A tyrosine on a strand of bacterial small ribosomal subunit protein bS16 marks the site considered here, between a proline-containing loop and a helix bearing both hydrophobic and basic side chains. The binder is a nanobody, and each chain is numbered sequentially, without an antibody numbering scheme. All structures and binding outcomes here are computed predictions; none comes from an experiment.

Target sequence: MMLAIRLMRMGAKKRPSYRIVVKEKLSKRDGACLENLGFYNPTRNPAELRLDGERAQYWLERGAQPTETVRRLIKVNQKTQAHEATDAAAADETITPASA

Starting nanobody: EVQLVESGGGVVQPGGSLRLSCAASGFTFSYYQMYWYRQAAGIERELIASIDFLDFTIYVKSVKGRFTISRDNSENTMYLQMNSLRAEDTGLYYCAKDKSDIPVRTGSSGPIKLYWGQGTLVTVSS

Backbone model:
Amino acid sequence: MMLAIRLMRMGAKKRPSYRIVVKEKLSKRDGACLENLGFYNPTRNPAELRLDGERAQYWLERGAQPTETVRRLIKVNQKTQAHEATDAAAADETITPASA
Amino acid sequence: EVQLVESGGGVVQPGGSLRLSCAASGFTFSYYQMYWYRQAAGIERELIASIDFLDFTIYVKSVKGRFTISRDNSENTMYLQMNSLRAEDTGLYYCAKDKSDIPVRTGSSGPIKLYWGQGTLVTVSS
């Protein structure tokens, strides 16, 4: 069984959102979704990503093939998780409208 | 340090085209959402387009279909292709980057703080 990690489009035509899923790569139509790893909402400002990194790694180690897009999401998520692990720096930022 | 340098502005006739560039340095360009803003005389800066780390693009209504935002991560450069220019597009165009060093924000966030470039002037006149 050849598995992929890919985006599955959800949401409205003009407001897409995506689930990040593990499923059979070569299934023509009815390939089962083996696991939902999270979501990506590009219509938010800034874009929103939630990705279960441990479950993603589990499937990668078992040969699941991420699409190029998913590979980039995994990298961004890893950077984000590393930053959250150093919590003190993130807690200092004040988010305000416009510069000043 | 983060530096953003816009170029490509100029004077064009209505219906004309320009391509703006934003050269970026001081951060890992490919990880971050980038923005184009513009400012007409007497008006606050307004967001006109954005492109995220997966190249998903958002445009305001007034430019949608006429402007195309893009990026080249190998050159650390963002672009704005402006077609079918109108007098109302006249203004100073800025590229911008979120001051946060977190590539992706979770949940709905309040207003963001931005680094700005110095701007490039676009004048559309007959």

Each candidate is made from, and compared with, the working design, meaning the best so far.

In the binder's CDR2, Ile58 rests against target Thr43. What does the replacement I58Q do?

Prediction: Predicted binding is essentially unchanged, and the working design stays. Gln58 hydrogen-bonds to the backbone of target Pro42, perhaps an even trade for the lost packing.

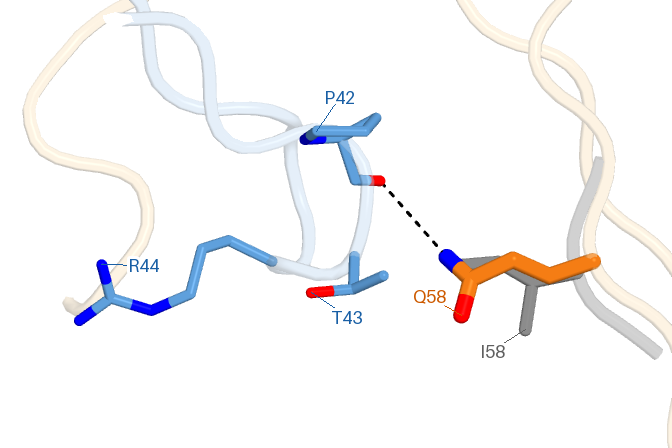
I58Q beside target Pro42, Thr43 and Arg44, with the old side chain gray, the new one orange and target residues blue. Each close-up shows one of several predicted models, with close polar atoms joined by dashes; a bond that most other predictions lack is treated as absent in the text.

In CDR3, Ile102 touches target His83, while Pro103 lies against target Lys79 and Thr80. How does I102P+P103L fare?

Prediction: It comes out far behind in the prediction, with no reliable placement on the target. Moving a rigid proline may reshape the loop, though neither replacement is tested alone.

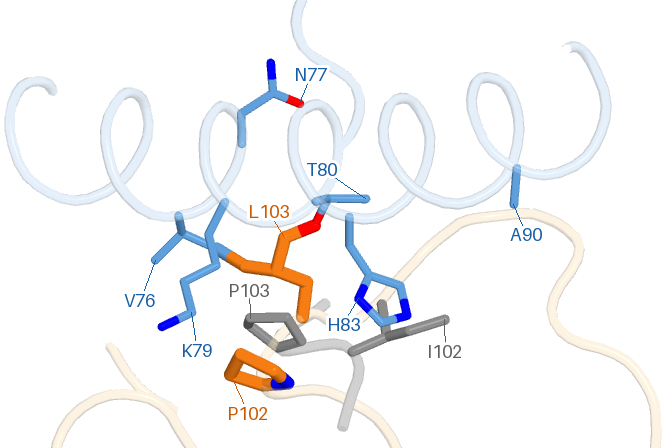
I102P+P103L, with target residues including Val76, Lys79, Thr80 and His83.

Binder Phe53 contacts target Tyr40, Leu73 and Val76 and makes a backbone hydrogen bond to Arg72. Binder Ile102 meets target His83, and binder Pro111 has no steady partner. What follows from F53Y+I102L+P111R?

Prediction: Predicted binding is greatly reduced, and no dependable complex emerges. An added hydroxyl may suit the hydrophobic surroundings of position 53 poorly, but the other replacements could also be responsible.

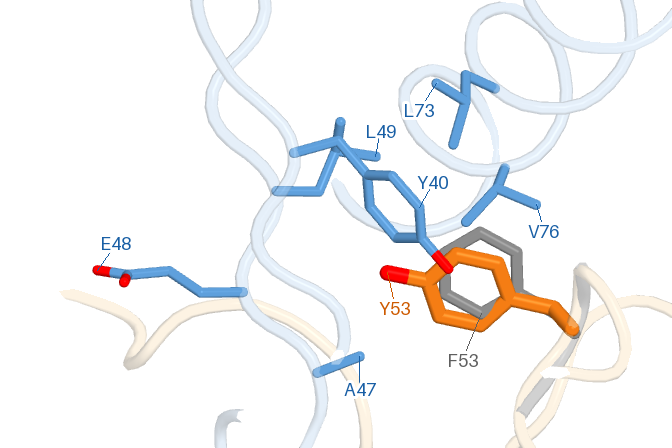
F53Y, with target residues including Tyr40, Leu73 and Val76.

Binder Asp52 hydrogen-bonds to target Tyr40, binder Leu54 nestles among target Tyr40, Thr69, Arg72 and Leu73, and Ser109 in CDR3 makes no lasting contact. What about D52K+L54Y+S109M?

Prediction: The modelled interface deteriorates sharply, leaving the nanobody's position uncertain. Charge reversal and added bulk around target Tyr40 are plausible causes that cannot be separated here.

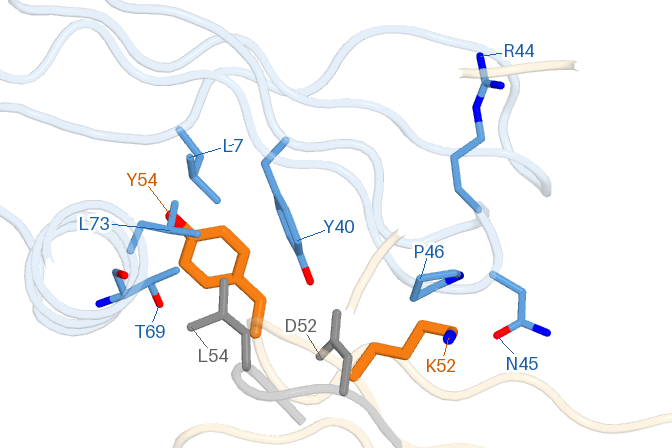
D52K+L54Y laid onto the earlier design's pose, near target Tyr40, Thr69 and Leu73.

Binder Phe53 and Leu54 together cover target Tyr40 and Leu73. What is the effect of F53L+L54N?

Prediction: This candidate falls far behind in the prediction and has no trustworthy binding arrangement. Losing an aromatic ring while making its neighbor polar probably leaves the hydrophobic patch poorly covered.

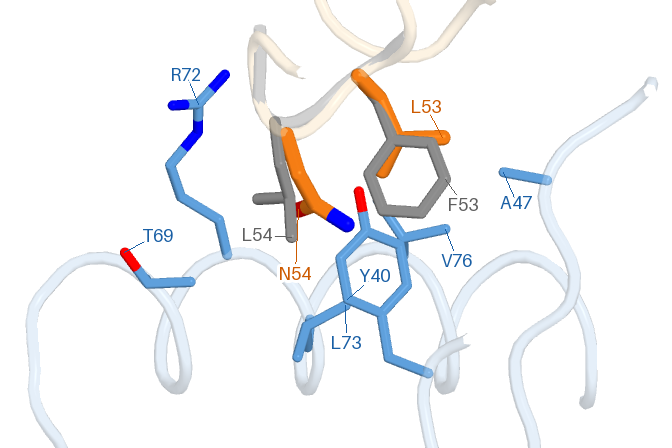
F53L+L54N laid onto the earlier design's pose, near target Tyr40, Arg72, Leu73 and Val76.

Arg105 in CDR3 leans on target Pro46. How does R105L compare?

Prediction: Predicted binding is improved, and this becomes the working design. Leu105 contacts target Arg44, Pro46 and Glu48, and its backbone hydrogen-bonds to those of target Ala47 and Leu49. Removing a positive charge near Arg44 may let the loop settle closer, outweighing a lost salt bridge between binder Asp55 and target Arg72.

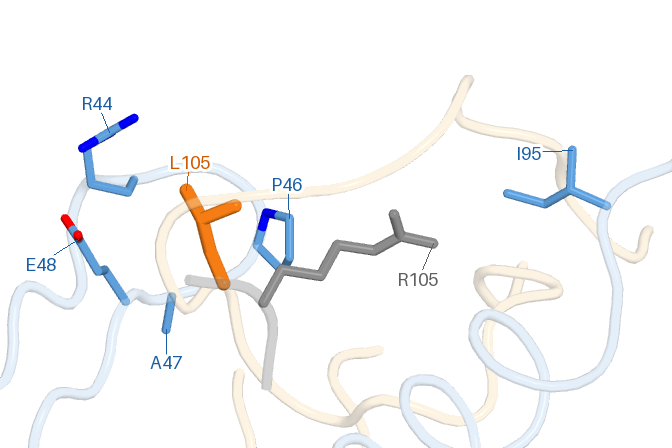
R105L, with target residues including Arg44, Pro46, Ala47 and Glu48.

Asp101 in CDR3 now sits against target His83. What happens with D101N?

Prediction: The modelled interface deteriorates severely. Asn101 keeps no steady hold on the target, although binder Ile112 gains contact with target Pro46. These small differences do not explain so large a loss.

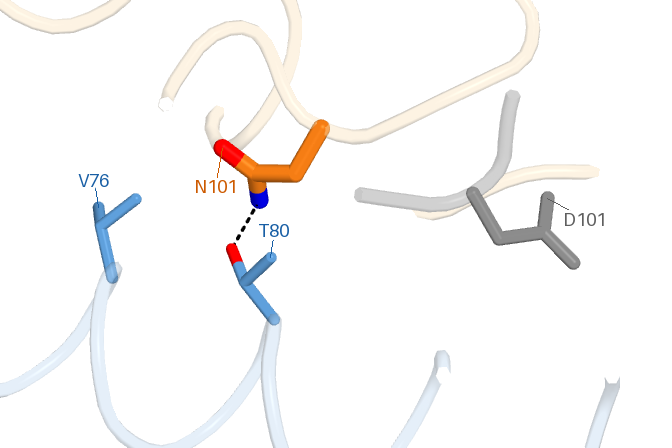
D101N near target Val76 and Thr80, with the old binder laid onto the candidate's pose.

Binder Phe53 lies on target Tyr40, Leu73 and Val76, and binder Leu105 runs along the target stretch from Arg44 to Leu49. Where does F53I+L105R land?

Prediction: It lands far behind in the prediction, without a credible docked position. The starting design docks with Arg105, so the loss of placement points to F53I. Branched isoleucine probably cannot stand in for the flat ring.

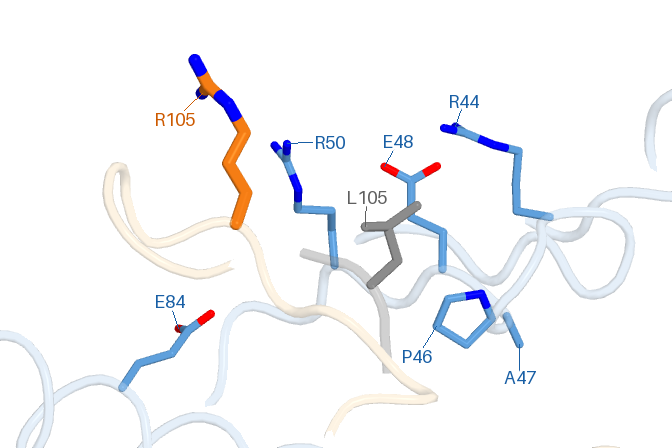
L105R laid onto the earlier design's pose, near target Arg44, Pro46 and Glu48.

Thr28 in CDR1 has no regular partner, binder Ile58 touches target Thr43, and Ile112 in CDR3 grazes target Asn45. What does T28D+I58Q+I112L bring?

Prediction: The modelled interface improves, and all three replacements are carried forward. Asp28 forms a salt bridge with target Lys79, Gln58 bonds to the target's Pro42 backbone while touching Thr43, and Leu112 remains peripheral. Binder Tyr31 and Tyr32 also gain contacts on the helix. The new charge pair is a plausible contributor, but this candidate does not isolate it.

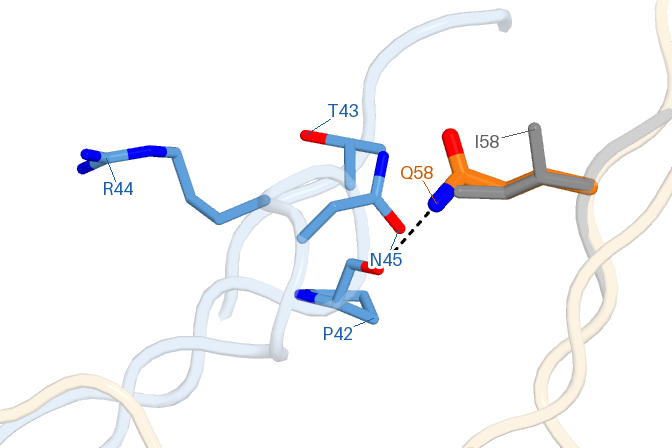
I58Q beside target Pro42, Thr43, Arg44 and Asn45.

Binder Asp101 contacts target His83, while Gly110, also in CDR3, has no consistent contact. How does D101N+G110R turn out?

Prediction: It comes out ahead in the prediction and becomes the working design. Asn101 stays on target His83, and Arg110 only brushes target Pro46. Hydrogen bonds appear from binder Tyr35 to target Asn45 and from binder Ser109 to target Arg44. Since D101N alone does badly in an earlier design, its effect seems to depend on the surrounding sequence.

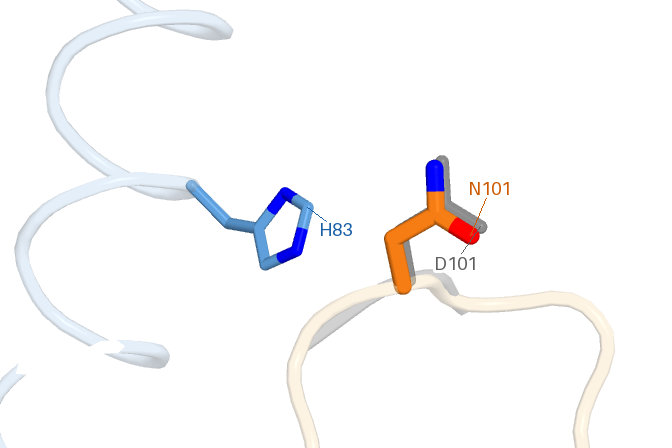
D101N beside target His83.

Tyr35 in CDR1 touches and hydrogen-bonds to target Asn45, and binder Leu105 lies against target Arg44, Pro46 and Glu48. What results from Y35P+L105I?

Prediction: Predicted binding is much reduced. Ile105 preserves the leucine's contacts, whereas Pro35 loses touch with the target, and other CDR1 contacts disappear. Distortion by proline is the likelier cause, though unproven.

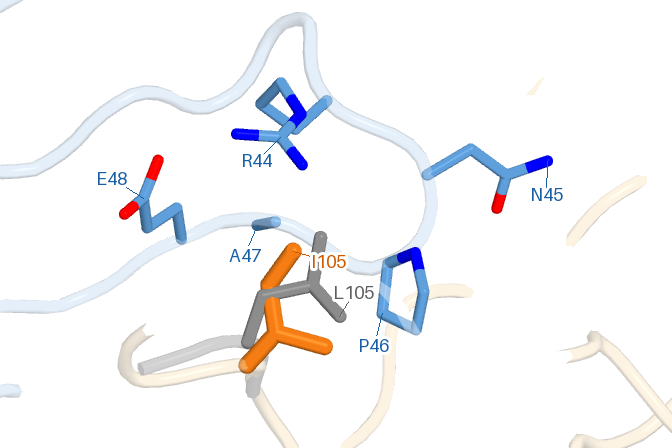
L105I beside the target stretch from Arg44 to Glu48.

Binder Asp28 pairs with target Lys79, binder Leu54 sits by target Tyr40 and Leu73, and binder Pro103 meets target Val76, Lys79 and Thr80. What does D28L+L54P+P103L do?

Prediction: The candidate trails far behind in the prediction, with no well-defined complex. Removing a charge pair and changing backbone flexibility in two loops could each contribute.

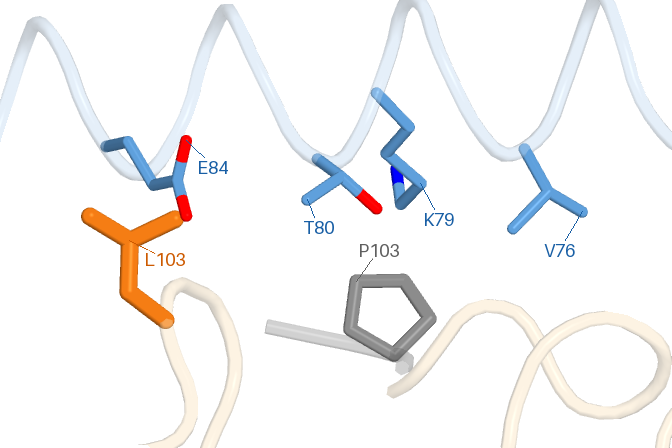
P103L laid onto the earlier design's pose, near target Val76, Lys79, Thr80 and Glu84.

Binder Gln58 engages target Pro42 and Thr43, binder Asn101 touches target His83, and binder Leu105 contacts target Arg44, Pro46 and Glu48. How does Q58K+N101D+L105R compare?

Prediction: Predicted binding is reduced, despite new hydrogen bonds from Lys58 to target Arg44 and Asn45 and from Asp101 to target His83. Arg105 keeps the backbone pairing but leaves target Pro46 and puts a positive charge near target Arg44. Repulsion there would agree with the earlier R105L result.

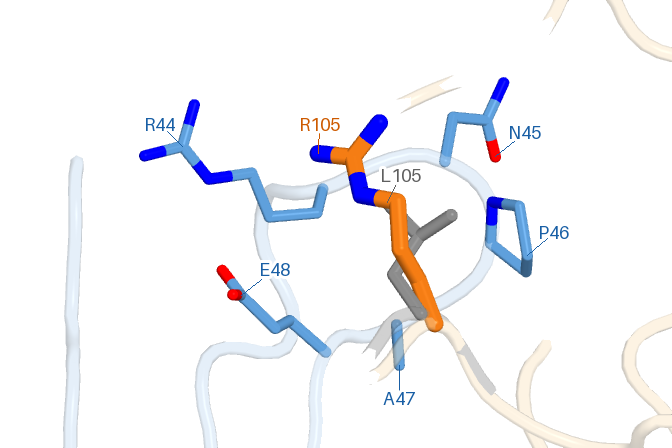
L105R beside target Arg44, Asn45, Pro46, Ala47 and Glu48.

Val104 in CDR3 tucks between target Leu49, Val76 and Thr80. What is the outcome of V104T?

Prediction: The modelled interface deteriorates markedly. The nanobody shifts, and Thr104 only skims target Glu48 and Leu49. Threonine has nearly the shape of valine, so the likely cost is putting a hydroxyl in a largely hydrophobic recess.

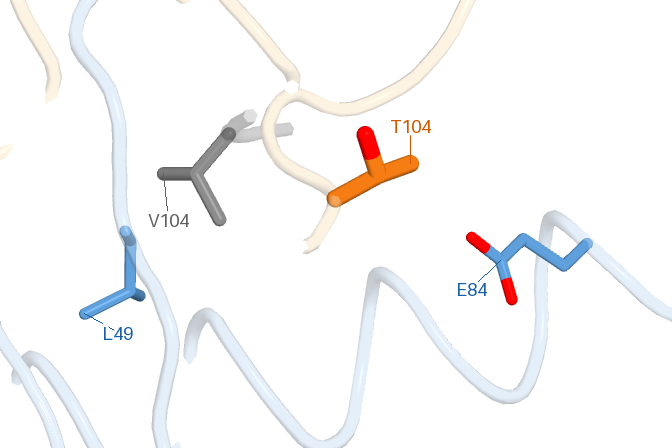
V104T near target Leu49 and Glu84, with the old binder laid onto the candidate's pose.

Binder Leu54 touches target Tyr40, Thr69, Arg72 and Leu73, and binder Asn101 rests on target His83. What comes of L54V+N101D?

Prediction: The candidate is about level in the prediction and is not adopted. Both new residues keep the same partners. Binder Asp55 regains its salt bridge to target Arg72, while binder Tyr35 loses target Asn45. A smaller aliphatic side chain appears adequate at position 54.

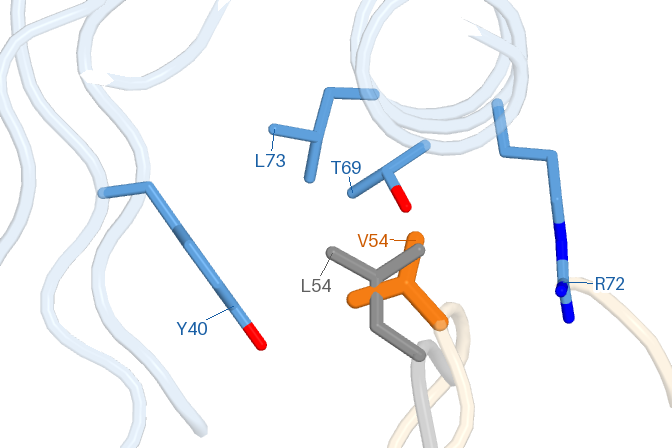
L54V among target Tyr40, Thr69, Arg72 and Leu73.

Binder Asp28 lies against target Lys79 in a salt bridge. How does D28P fare?

Prediction: Predicted binding is strongly reduced. The nanobody repositions, Pro28 meets target His83, and binder Tyr32 and Gln33 lose contacts. The missing charge, the constrained backbone or both may be responsible.

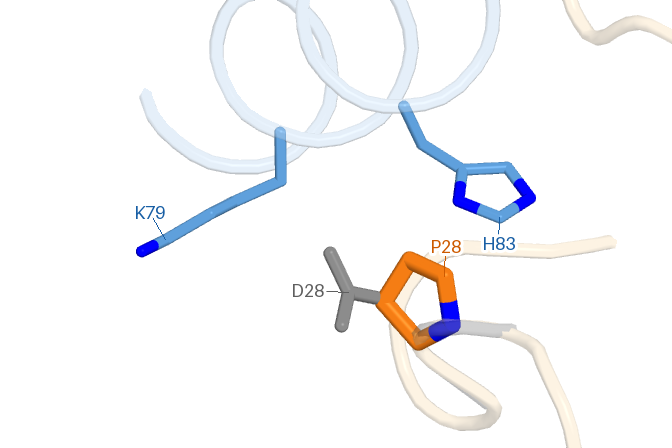
D28P near target Lys79 and His83, with the old binder laid onto the candidate's pose.

Binder Val104 has target Leu49, Val76 and Thr80 as its neighbors. What happens with V104W?

Prediction: It comes out far behind in the prediction. Trp104 makes only glancing contact with target Pro46 and Glu48, and binder Pro103 loses target Val76. The indole is probably too large for the space that valine fills.

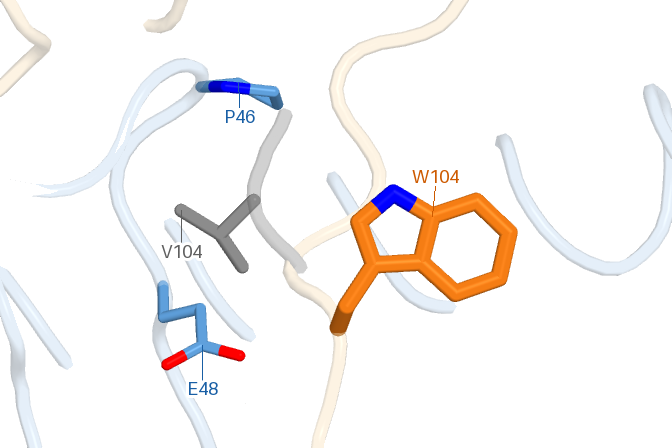
V104W near target Pro46 and Glu48, with the old binder laid onto the candidate's pose.

Tyr31 in CDR1 lies across target Lys75, Val76 and Lys79. What is the effect of Y31I?

Prediction: Predicted binding is roughly unchanged, so the working design keeps tyrosine. Ile31 still reaches target Val76 and Lys79, though other binder residues lose packing against that lysine. An aromatic ring seems optional here.

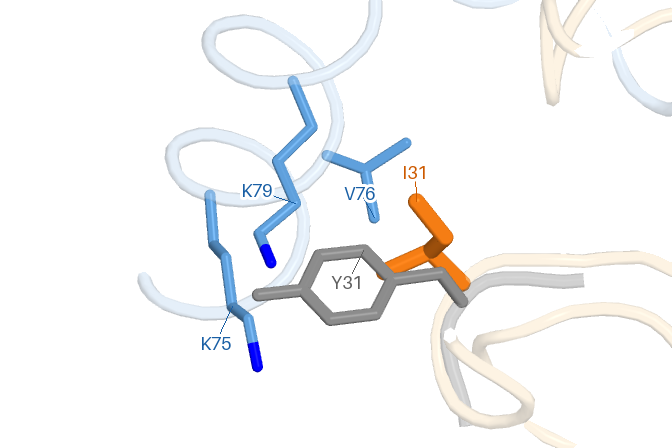
Y31I beside target Lys75, Val76 and Lys79.

Binder Asn101 touches target His83, while Thr106 in CDR3 makes a backbone hydrogen bond to target Arg50 and also bonds to target Glu84. Where does N101H+T106V stand?

Prediction: The modelled interface deteriorates. His101 still contacts target His83, but Val106 lacks the threonine's hydrogen bonds and merely grazes target Leu49, Thr80 and Glu84. The missing hydroxyl is a reasonable explanation, although N101H may share in the loss.

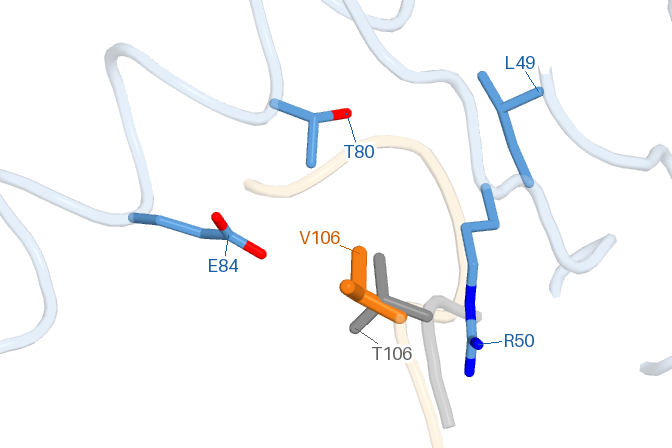
T106V beside target Leu49, Arg50, Thr80 and Glu84.

The best design overall carries T28D+I58Q+D101N+R105L+G110R+I112L. It comes out far ahead of the starting nanobody in the prediction, and its interface is modelled with confidence.

Final sequence: EVQLVESGGGVVQPGGSLRLSCAASGFDFSYYQMYWYRQAAGIERELIASIDFLDFTQYVKSVKGRFTISRDNSENTMYLQMNSLRAEDTGLYYCAKDKSNIPVLTGSSRPLKLYWGQGTLVTVSS

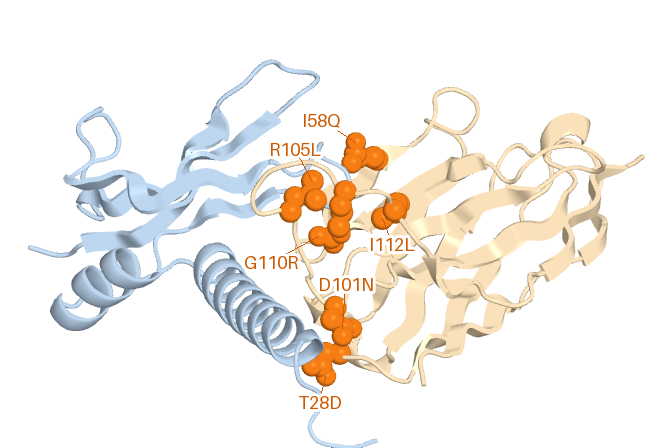
The whole final complex, with the target pale blue, the binder pale orange and side chains that differ from the start as orange spheres.

Against this target, the predictions favor a closely fitted hydrophobic center. That means phenylalanine at binder position 53 and leucine or valine at 54, over target Tyr40 and Leu73, with a small, nonpolar valine at 104 between target Leu49 and Val76. At binder position 105 they prefer uncharged leucine, its backbone paired with target Ala47 and Leu49.

Around that center, the favored design places binder Asp28 by target Lys79, binder Tyr35 by target Asn45, binder Asp52 by target Tyr40, binder Thr106 by target Glu84 and binder Pro103 on the helix, though most of that evidence comes from combined replacements. Binder positions 31 and 58 allow some variation, and 101 depends on context. The predictions argue against polarity or bulk at 104, positive charge at 105 and losing the ring at 53, and every candidate that introduces a proline falls far behind.